Side-chain edits to a helical minibinder against a grass DUF4219 protein

The starting design was a 72-residue minibinder that laid two helices against a largely helical site on a DUF4219 domain-containing protein from the grass family, Poaceae. Nothing was measured in the laboratory, and all structures and outcomes described here are computational predictions.

Target sequence: MGCIKDIPTLKGDNYAEWKRKLDLAFILGEVDWVLITPCPIEPAELIKGENESDADWQKRQRDNAPLVMSYDIEQKKWSLANKKCLAVVKNTIEPTILGSIPECDAVSEYLERIKSQFTGSSKTYAT

Starting design: NKEDELLKAALEARIATLYGEMIFYRRLIDESSSDLYKKDYNRRFSIAKNQSQHYQRKRREVRARIKAAKQQ

Computed backbone of the complex, before any changes:
Amino acid sequence: MGCIKDIPTLKGDNYAEWKRKLDLAFILGEVDWVLITPCPIEPAELIKGENESDADWQKRQRDNAPLVMSYDIEQKKWSLANKKCLAVVKNTIEPTILGSIPECDAVSEYLERIKSQFTGSSKTYAT
Amino acid sequence: NKEDELLKAALEARIATLYGEMIFYRRLIDESSSDLYKKDYNRRFSIAKNQSQHYQRKRREVRARIKAAKQQ
């Protein structure tokens, strides 16, 4: 997609422009939802009840299996979108700025850390 | 201003899709007799609702930029 090439390198003076172009690229690339959708939580393992019949236990296992499969699919989609977003962000930041940002696994958190560097010390900036 | 028109169209499509998803999960919640599945459908409904609110906020911003550009 040509939108990634249109993102300027983030420097000390262009956060608003960088963020706007980044958001456009993510929306058109259909990966932006990862910024506002939590990583899927692994379902708890089922444990057979002390007084649960084998038939009831087997039914609960059958009923649960599609939900576990759905979690696996969701988690993989989320992880791929998150990795794509992180790669784009990290490859559009000037190296000295990149080095100052603490690592984290979620792009939404990483973007908040970047934002704090450009807005946390000033009350007059607008995006 | 081509970027903002493209972005507006993409956001509108996303909002329409999410509206359909919310209706779909609402129906599944209402029809299901399984507490386990109702919990999952409610979770999915909440995700769709949150995404819809986010895209509606972005659409308002884009519409404002388009309007401001027309006033120049």

The binder's first helix rested Leu6 and Leu7 on a hydrophobic patch formed by target Leu24, Ile27 and Leu28, flanked by salt bridges from binder Glu3 and Arg14. Its second helix ran from target Leu67 and Glu74, past Ile36 and Thr37, to Asp23. Each mutant was made from, and compared with, the best design so far, termed the working design.

Following Arg14Ile and Ile47Asp, predicted binding was greatly reduced. Binder Arg14 had formed a salt bridge with target Asp32 and a hydrogen bond to the Ile27 backbone, neither possible for an isoleucine side chain, while binder Ile47 had only grazed target Thr37. The mutant could not be placed reliably, and the two effects could not be separated.

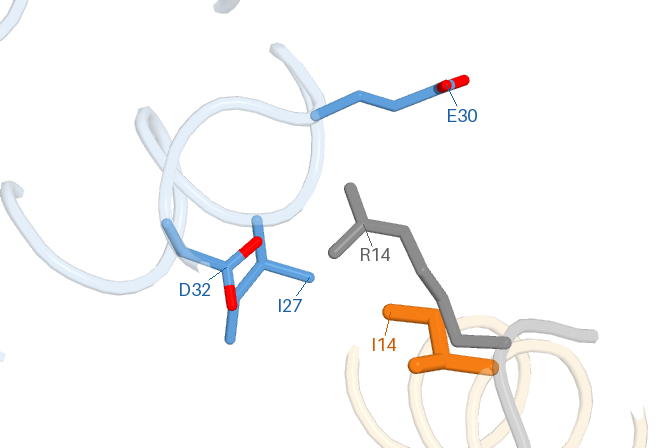
Arg14Ile near target Ile27, Glu30 and Asp32, with the old side chain in gray, the new one in orange and target residues in blue. Throughout, dashed lines are the polar contacts of just the one model drawn; some don't hold up in repeat predictions, and the text doesn't count them.

Computed against the working design, Ala10Phe with Arg44Met was negative for binding. Binder Phe10 packed against target Leu28, which alanine had scarcely reached, but Met44 gave up arginine's hydrogen bond to target Ser70 and salt bridge with Glu74. Binder Arg14 also lost contacts. The added packing may have been too little to repay these losses.

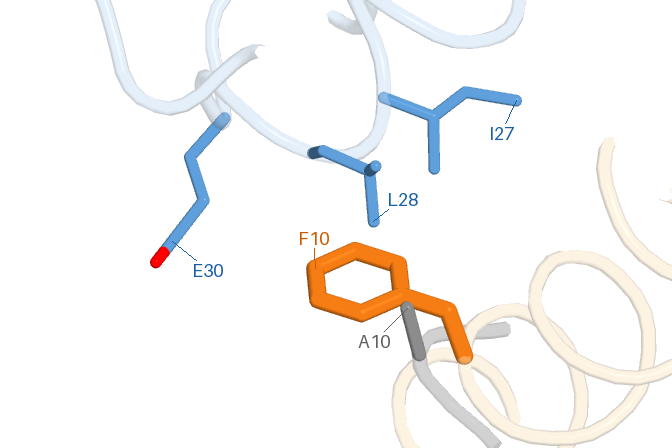
Ala10Phe beside target Ile27, Leu28 and Glu30.

With the working design as the baseline, Arg44Pro and Gln51Arg sharply lowered predicted affinity. No dependable pose emerged. Proline removed the polar group facing target Ser70 and Glu74 and probably disturbed the helix, while the other edit replaced a glutamine that had packed on target Ile36 and hydrogen-bonded to Thr37.

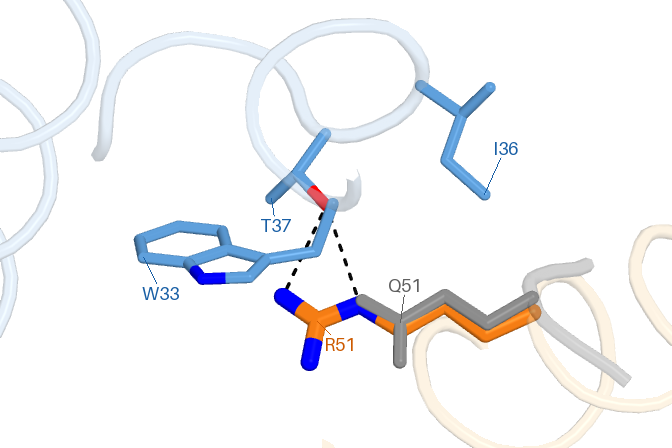
Gln51Arg beside target Trp33, Ile36 and Thr37.

Following Leu6Asp and Arg44Lys, predicted binding was enhanced. Binder Asp6 largely surrendered leucine's packing on target Leu28, and Lys44 kept the hydrogen bond to target Ser70 without the Glu74 salt bridge. These contacts did not explain the gain, and neither edit could be credited alone. Both entered the working design.

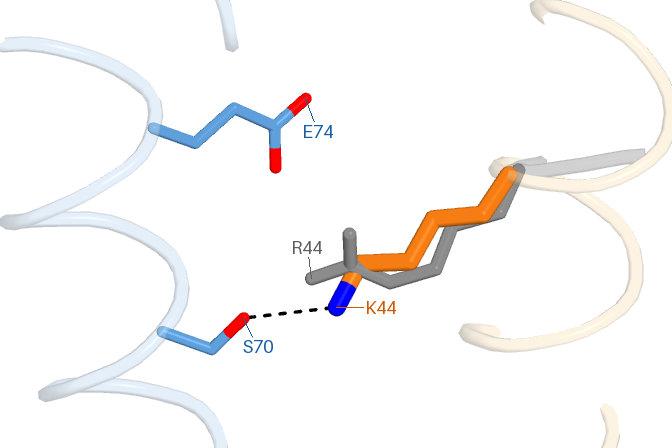
Arg44Lys beside target Ser70 and Glu74.

The computed effect of Arg43Asp with Ile47Lys was strongly negative for binding. Binder Arg43 had paired with target Glu74, whereas Asp43 made no stable contact, as might be expected of an acid near another acid. Binder Lys47 packed on target Thr37 but did not replace the salt bridge.

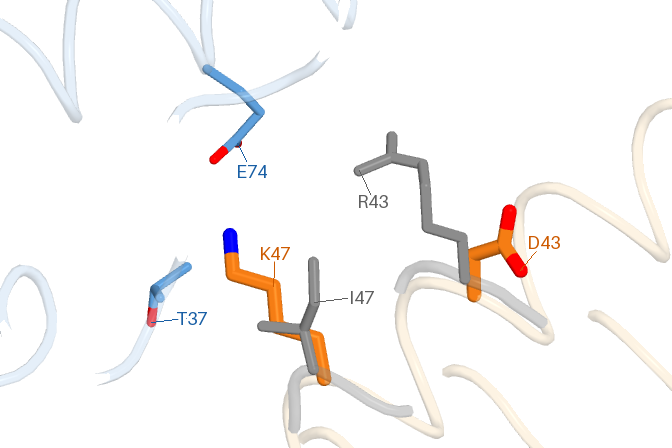
Ile47Lys and Arg43Asp near target Thr37 and Glu74.

Relative to the working design, Asp40Met and His54Lys lowered predicted affinity substantially. Binder Asp40 had lain against target Leu67, and His54 against target Ile36. Both replacements were longer and more flexible, but without a reliable pose the cause remained unclear.

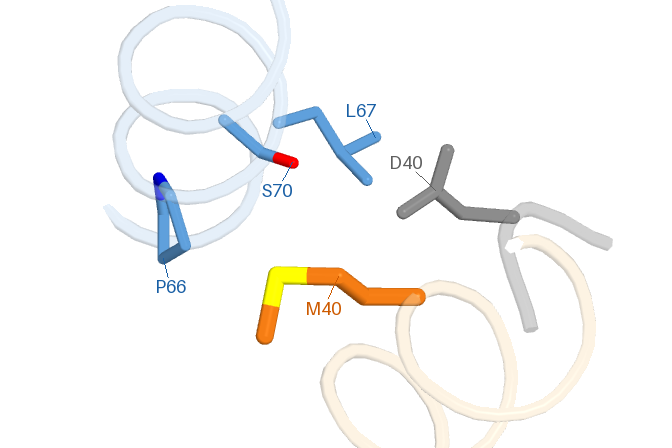
Asp40Met near target Pro66, Leu67 and Ser70.

After Leu7Ala, modelled binding was enhanced. Binder Leu7 had packed on target Leu24 and Ile27, whereas alanine only brushed these and Leu28. Elsewhere, binder His54 gained a hydrogen bond to target Asp32, and Tyr55 moved from Asp32 to target Trp33, packing on it and bonding to its backbone. Binder Arg14 lost its salt bridge and Asn50 its hydrogen bond to the target Ile36 backbone. The smaller side chain may have let the helices settle more favorably, and Ala7 was carried forward.

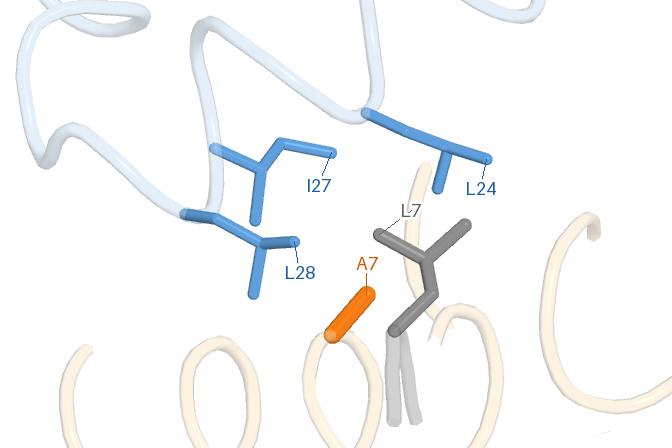
Leu7Ala beside target Leu24, Ile27 and Leu28.

In the computed comparison, Leu36Tyr with Lys58Tyr was strongly negative for binding. Binder Tyr36 packed on target Leu67 as leucine had. Tyr58 lay against target Asp23 and Ile27, losing lysine's salt bridge with Asp23, though also its proximity to the like-charged target Lys19. Binder His54 and Tyr55 lost their newly gained contacts. Either the missing charge or the added bulk could have been responsible.

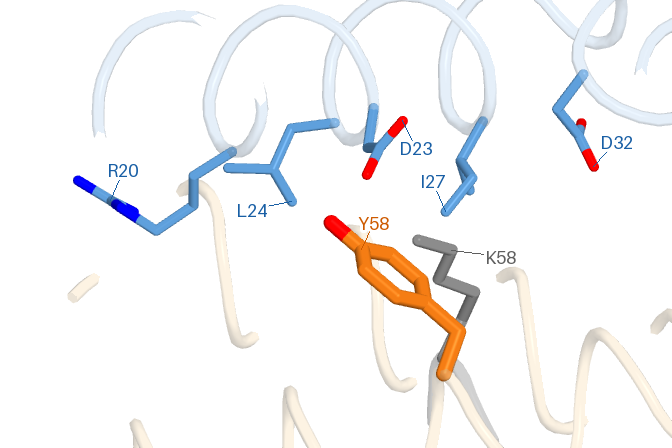
Lys58Tyr near target Arg20, Asp23, Leu24, Ile27 and Asp32.

Taking the working design as the baseline, Leu36Gln and Tyr37Asn lowered predicted affinity. Binder Gln36 stayed on target Leu67 and added a hydrogen bond to Asn64. The shorter Asn37, however, lost tyrosine's hydrogen bond to the target Asp63 backbone, suggesting that reach mattered here, although the edit was not tested alone.

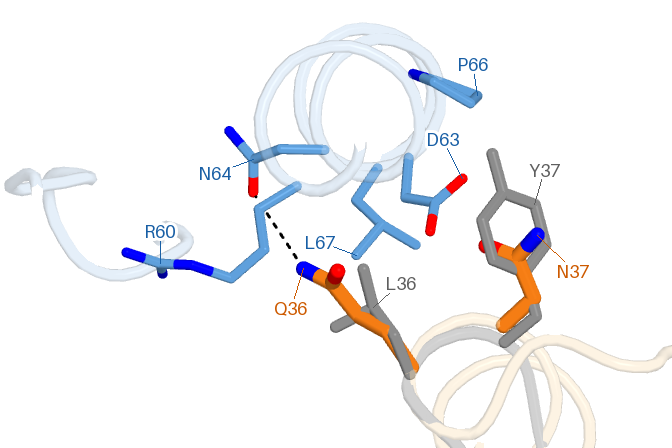
Leu36Gln and Tyr37Asn near target Asp63, Asn64 and Leu67.

Following Lys44Pro, predicted binding was greatly reduced. In the working design at this stage, binder Lys44 reached both target Ser70 and Glu74, while proline held neither. Binder Arg43 also lost its salt bridge and Leu36 its packing on target Leu67, although Arg14 regained contacts. Proline lacks a backbone amide hydrogen, and a distorted helix would account for damage extending to neighboring residues.

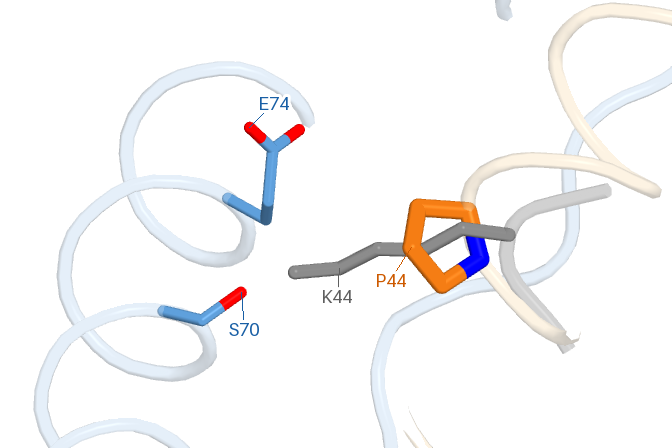
Lys44Pro near target Ser70 and Glu74.

Computed against the working design, Arg14Gln with Val62Asp was negative for binding. Binder Arg14 by now had no persistent target contact, and Gln14 only skimmed target Glu30 and Trp33. Asp62 lost valine's faint contact with target Leu24, and binder Arg65 stopped packing on target Arg20. Such small changes offered only a weak explanation.

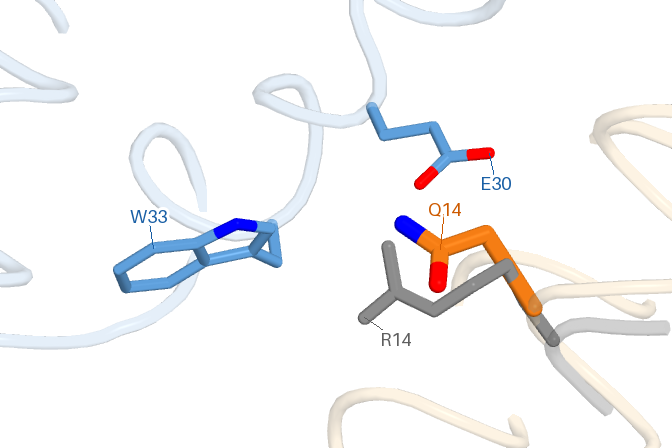
Arg14Gln near target Glu30 and Trp33.

Against the same baseline, Glu3Pro and Ile47Lys sharply lowered predicted affinity. Binder Glu3 had formed a salt bridge with target Lys21 and packed on Leu24, whereas proline lost the bridge and barely reached Leu24 and Leu28. Binder Lys47 made only glancing contact with target Thr37 and Glu74, and the pose shifted. Glu3 may have been an anchor, but Ile47Lys could equally have contributed.

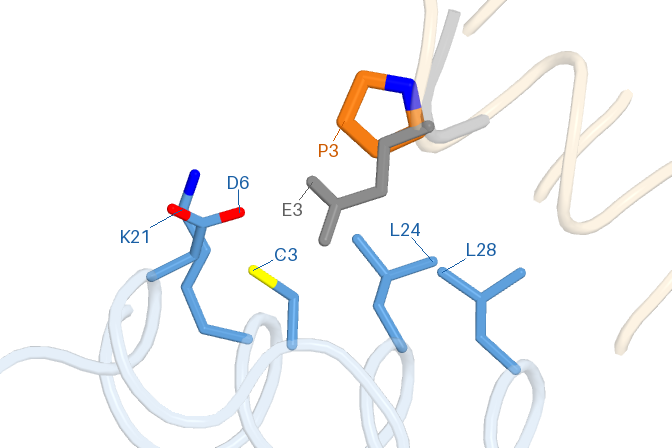
Glu3Pro near target Asp6, Lys21, Leu24 and Leu28.

Following Leu36Phe, modelled binding was greatly reduced. The binder's new ring spread from target Leu67 onto Asp63 and Asn64, yet distant binder Tyr55 lost its packing on target Trp33. That packing had also disappeared in the Tyr36 and Gln36 mutants, hinting that leucine's shape helped seat the whole helix.

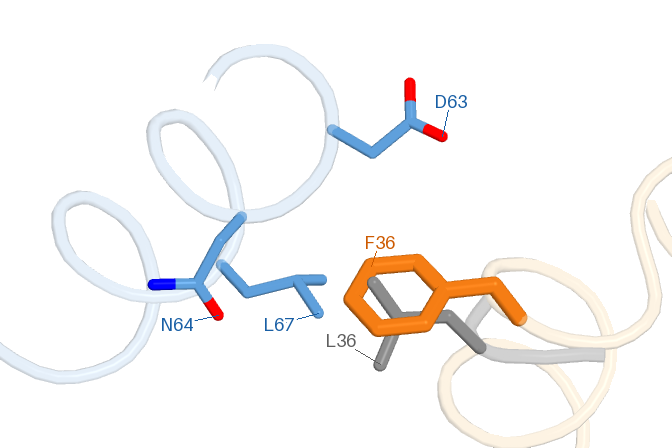
Leu36Phe beside target Asp63, Asn64 and Leu67.

The computed outcome of Leu11Phe was negative for binding. Both binder side chains packed on target Ile27, but with phenylalanine the hydrogen bonds and salt bridge around target Asp32, Trp33 and Ile36 returned toward their starting arrangement. The larger ring may have undone the adjustment that accompanied Leu7Ala.

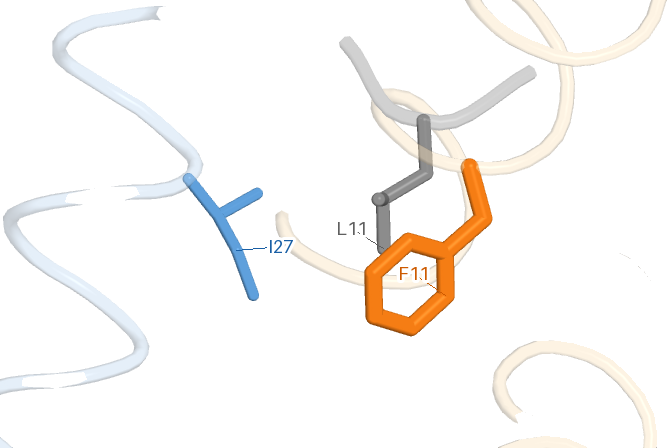
Leu11Phe beside target Ile27.

With the working design as the baseline, Tyr55Asn and Arg65Phe raised predicted affinity. Binder Asn55 gave up tyrosine's contacts with target Trp33 and only grazed Asp32. Phe65 packed on target Arg20 as arginine had, but without placing two positive charges together. Binder Asp4 gained a salt bridge with Arg20, and Ala7 packed on target Leu28. Relief of repulsion was a plausible cause, though neither edit was isolated. Both were kept.

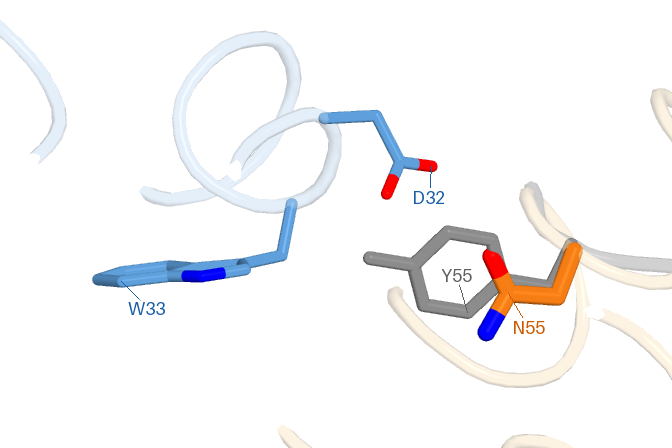
Tyr55Asn near target Asp32 and Trp33.

Following Leu11Gln, predicted binding was greatly reduced. Glutamine still lay on target Ile27, and binder Leu36 lost its packing on target Asp63, modest changes for so large an effect. A polar amide probably suited the hydrophobic Ile27 poorly. Together with Leu11Phe, this suggested that the position needed both leucine's nonpolar character and its size.

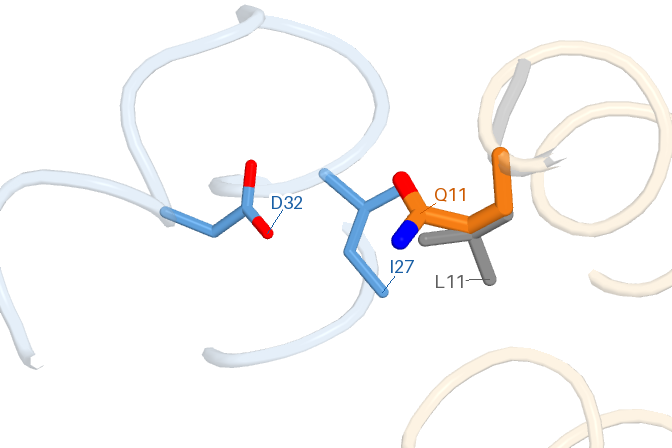
Leu11Gln near target Ile27 and Asp32.

The best design overall therefore carried Leu6Asp, Leu7Ala, Arg44Lys, Tyr55Asn and Arg65Phe. It was predicted to bind far better than the starting design, and its interface was modelled with confidence.

Final design: NKEDEDAKAALEARIATLYGEMIFYRRLIDESSSDLYKKDYNRKFSIAKNQSQHNQRKRREVRAFIKAAKQQ

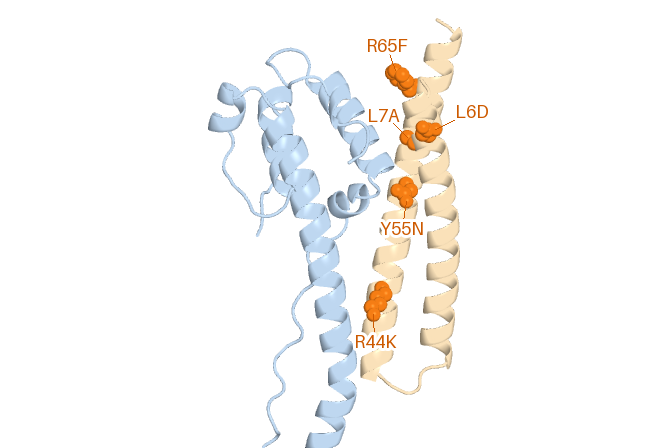
The whole final complex, with the target in pale blue, the binder in pale orange and side chains that differ from the start as orange spheres.

On the binder's first helix, the predictions favored modest side chains against the target's hydrophobic patch: alanine at position 7 over Leu28 and leucine at position 11 over Ile27. Acidic residues at binder positions 3 and 4 complemented target Lys21 and Arg20. On the second helix, they favored leucine at 36 and tyrosine at 37 against target Asp63 and Leu67, with binder Asp40 alongside, and long basic residues at 43 and 44 facing target Glu74 and Ser70. Binder Gln51 and His54 covered target Ile36 while hydrogen-bonding to Thr37 and Asp32, respectively. Binder Lys58 paired with target Asp23, and an uncharged ring at 65 lay on target Arg20. Many of these preferences rested on paired edits or retained contacts, and were less certain than those at 7, 11 and 36.

The predictions most clearly disfavored proline at binder position 44, phenylalanine at 11 or 36, and glutamine at 11. Charged residues at 47 and loss of the positive charge at 43 or 58 also accompanied large losses, though always with another edit. Overall, the models favored well-matched size and charge over simply placing more side chain against the target.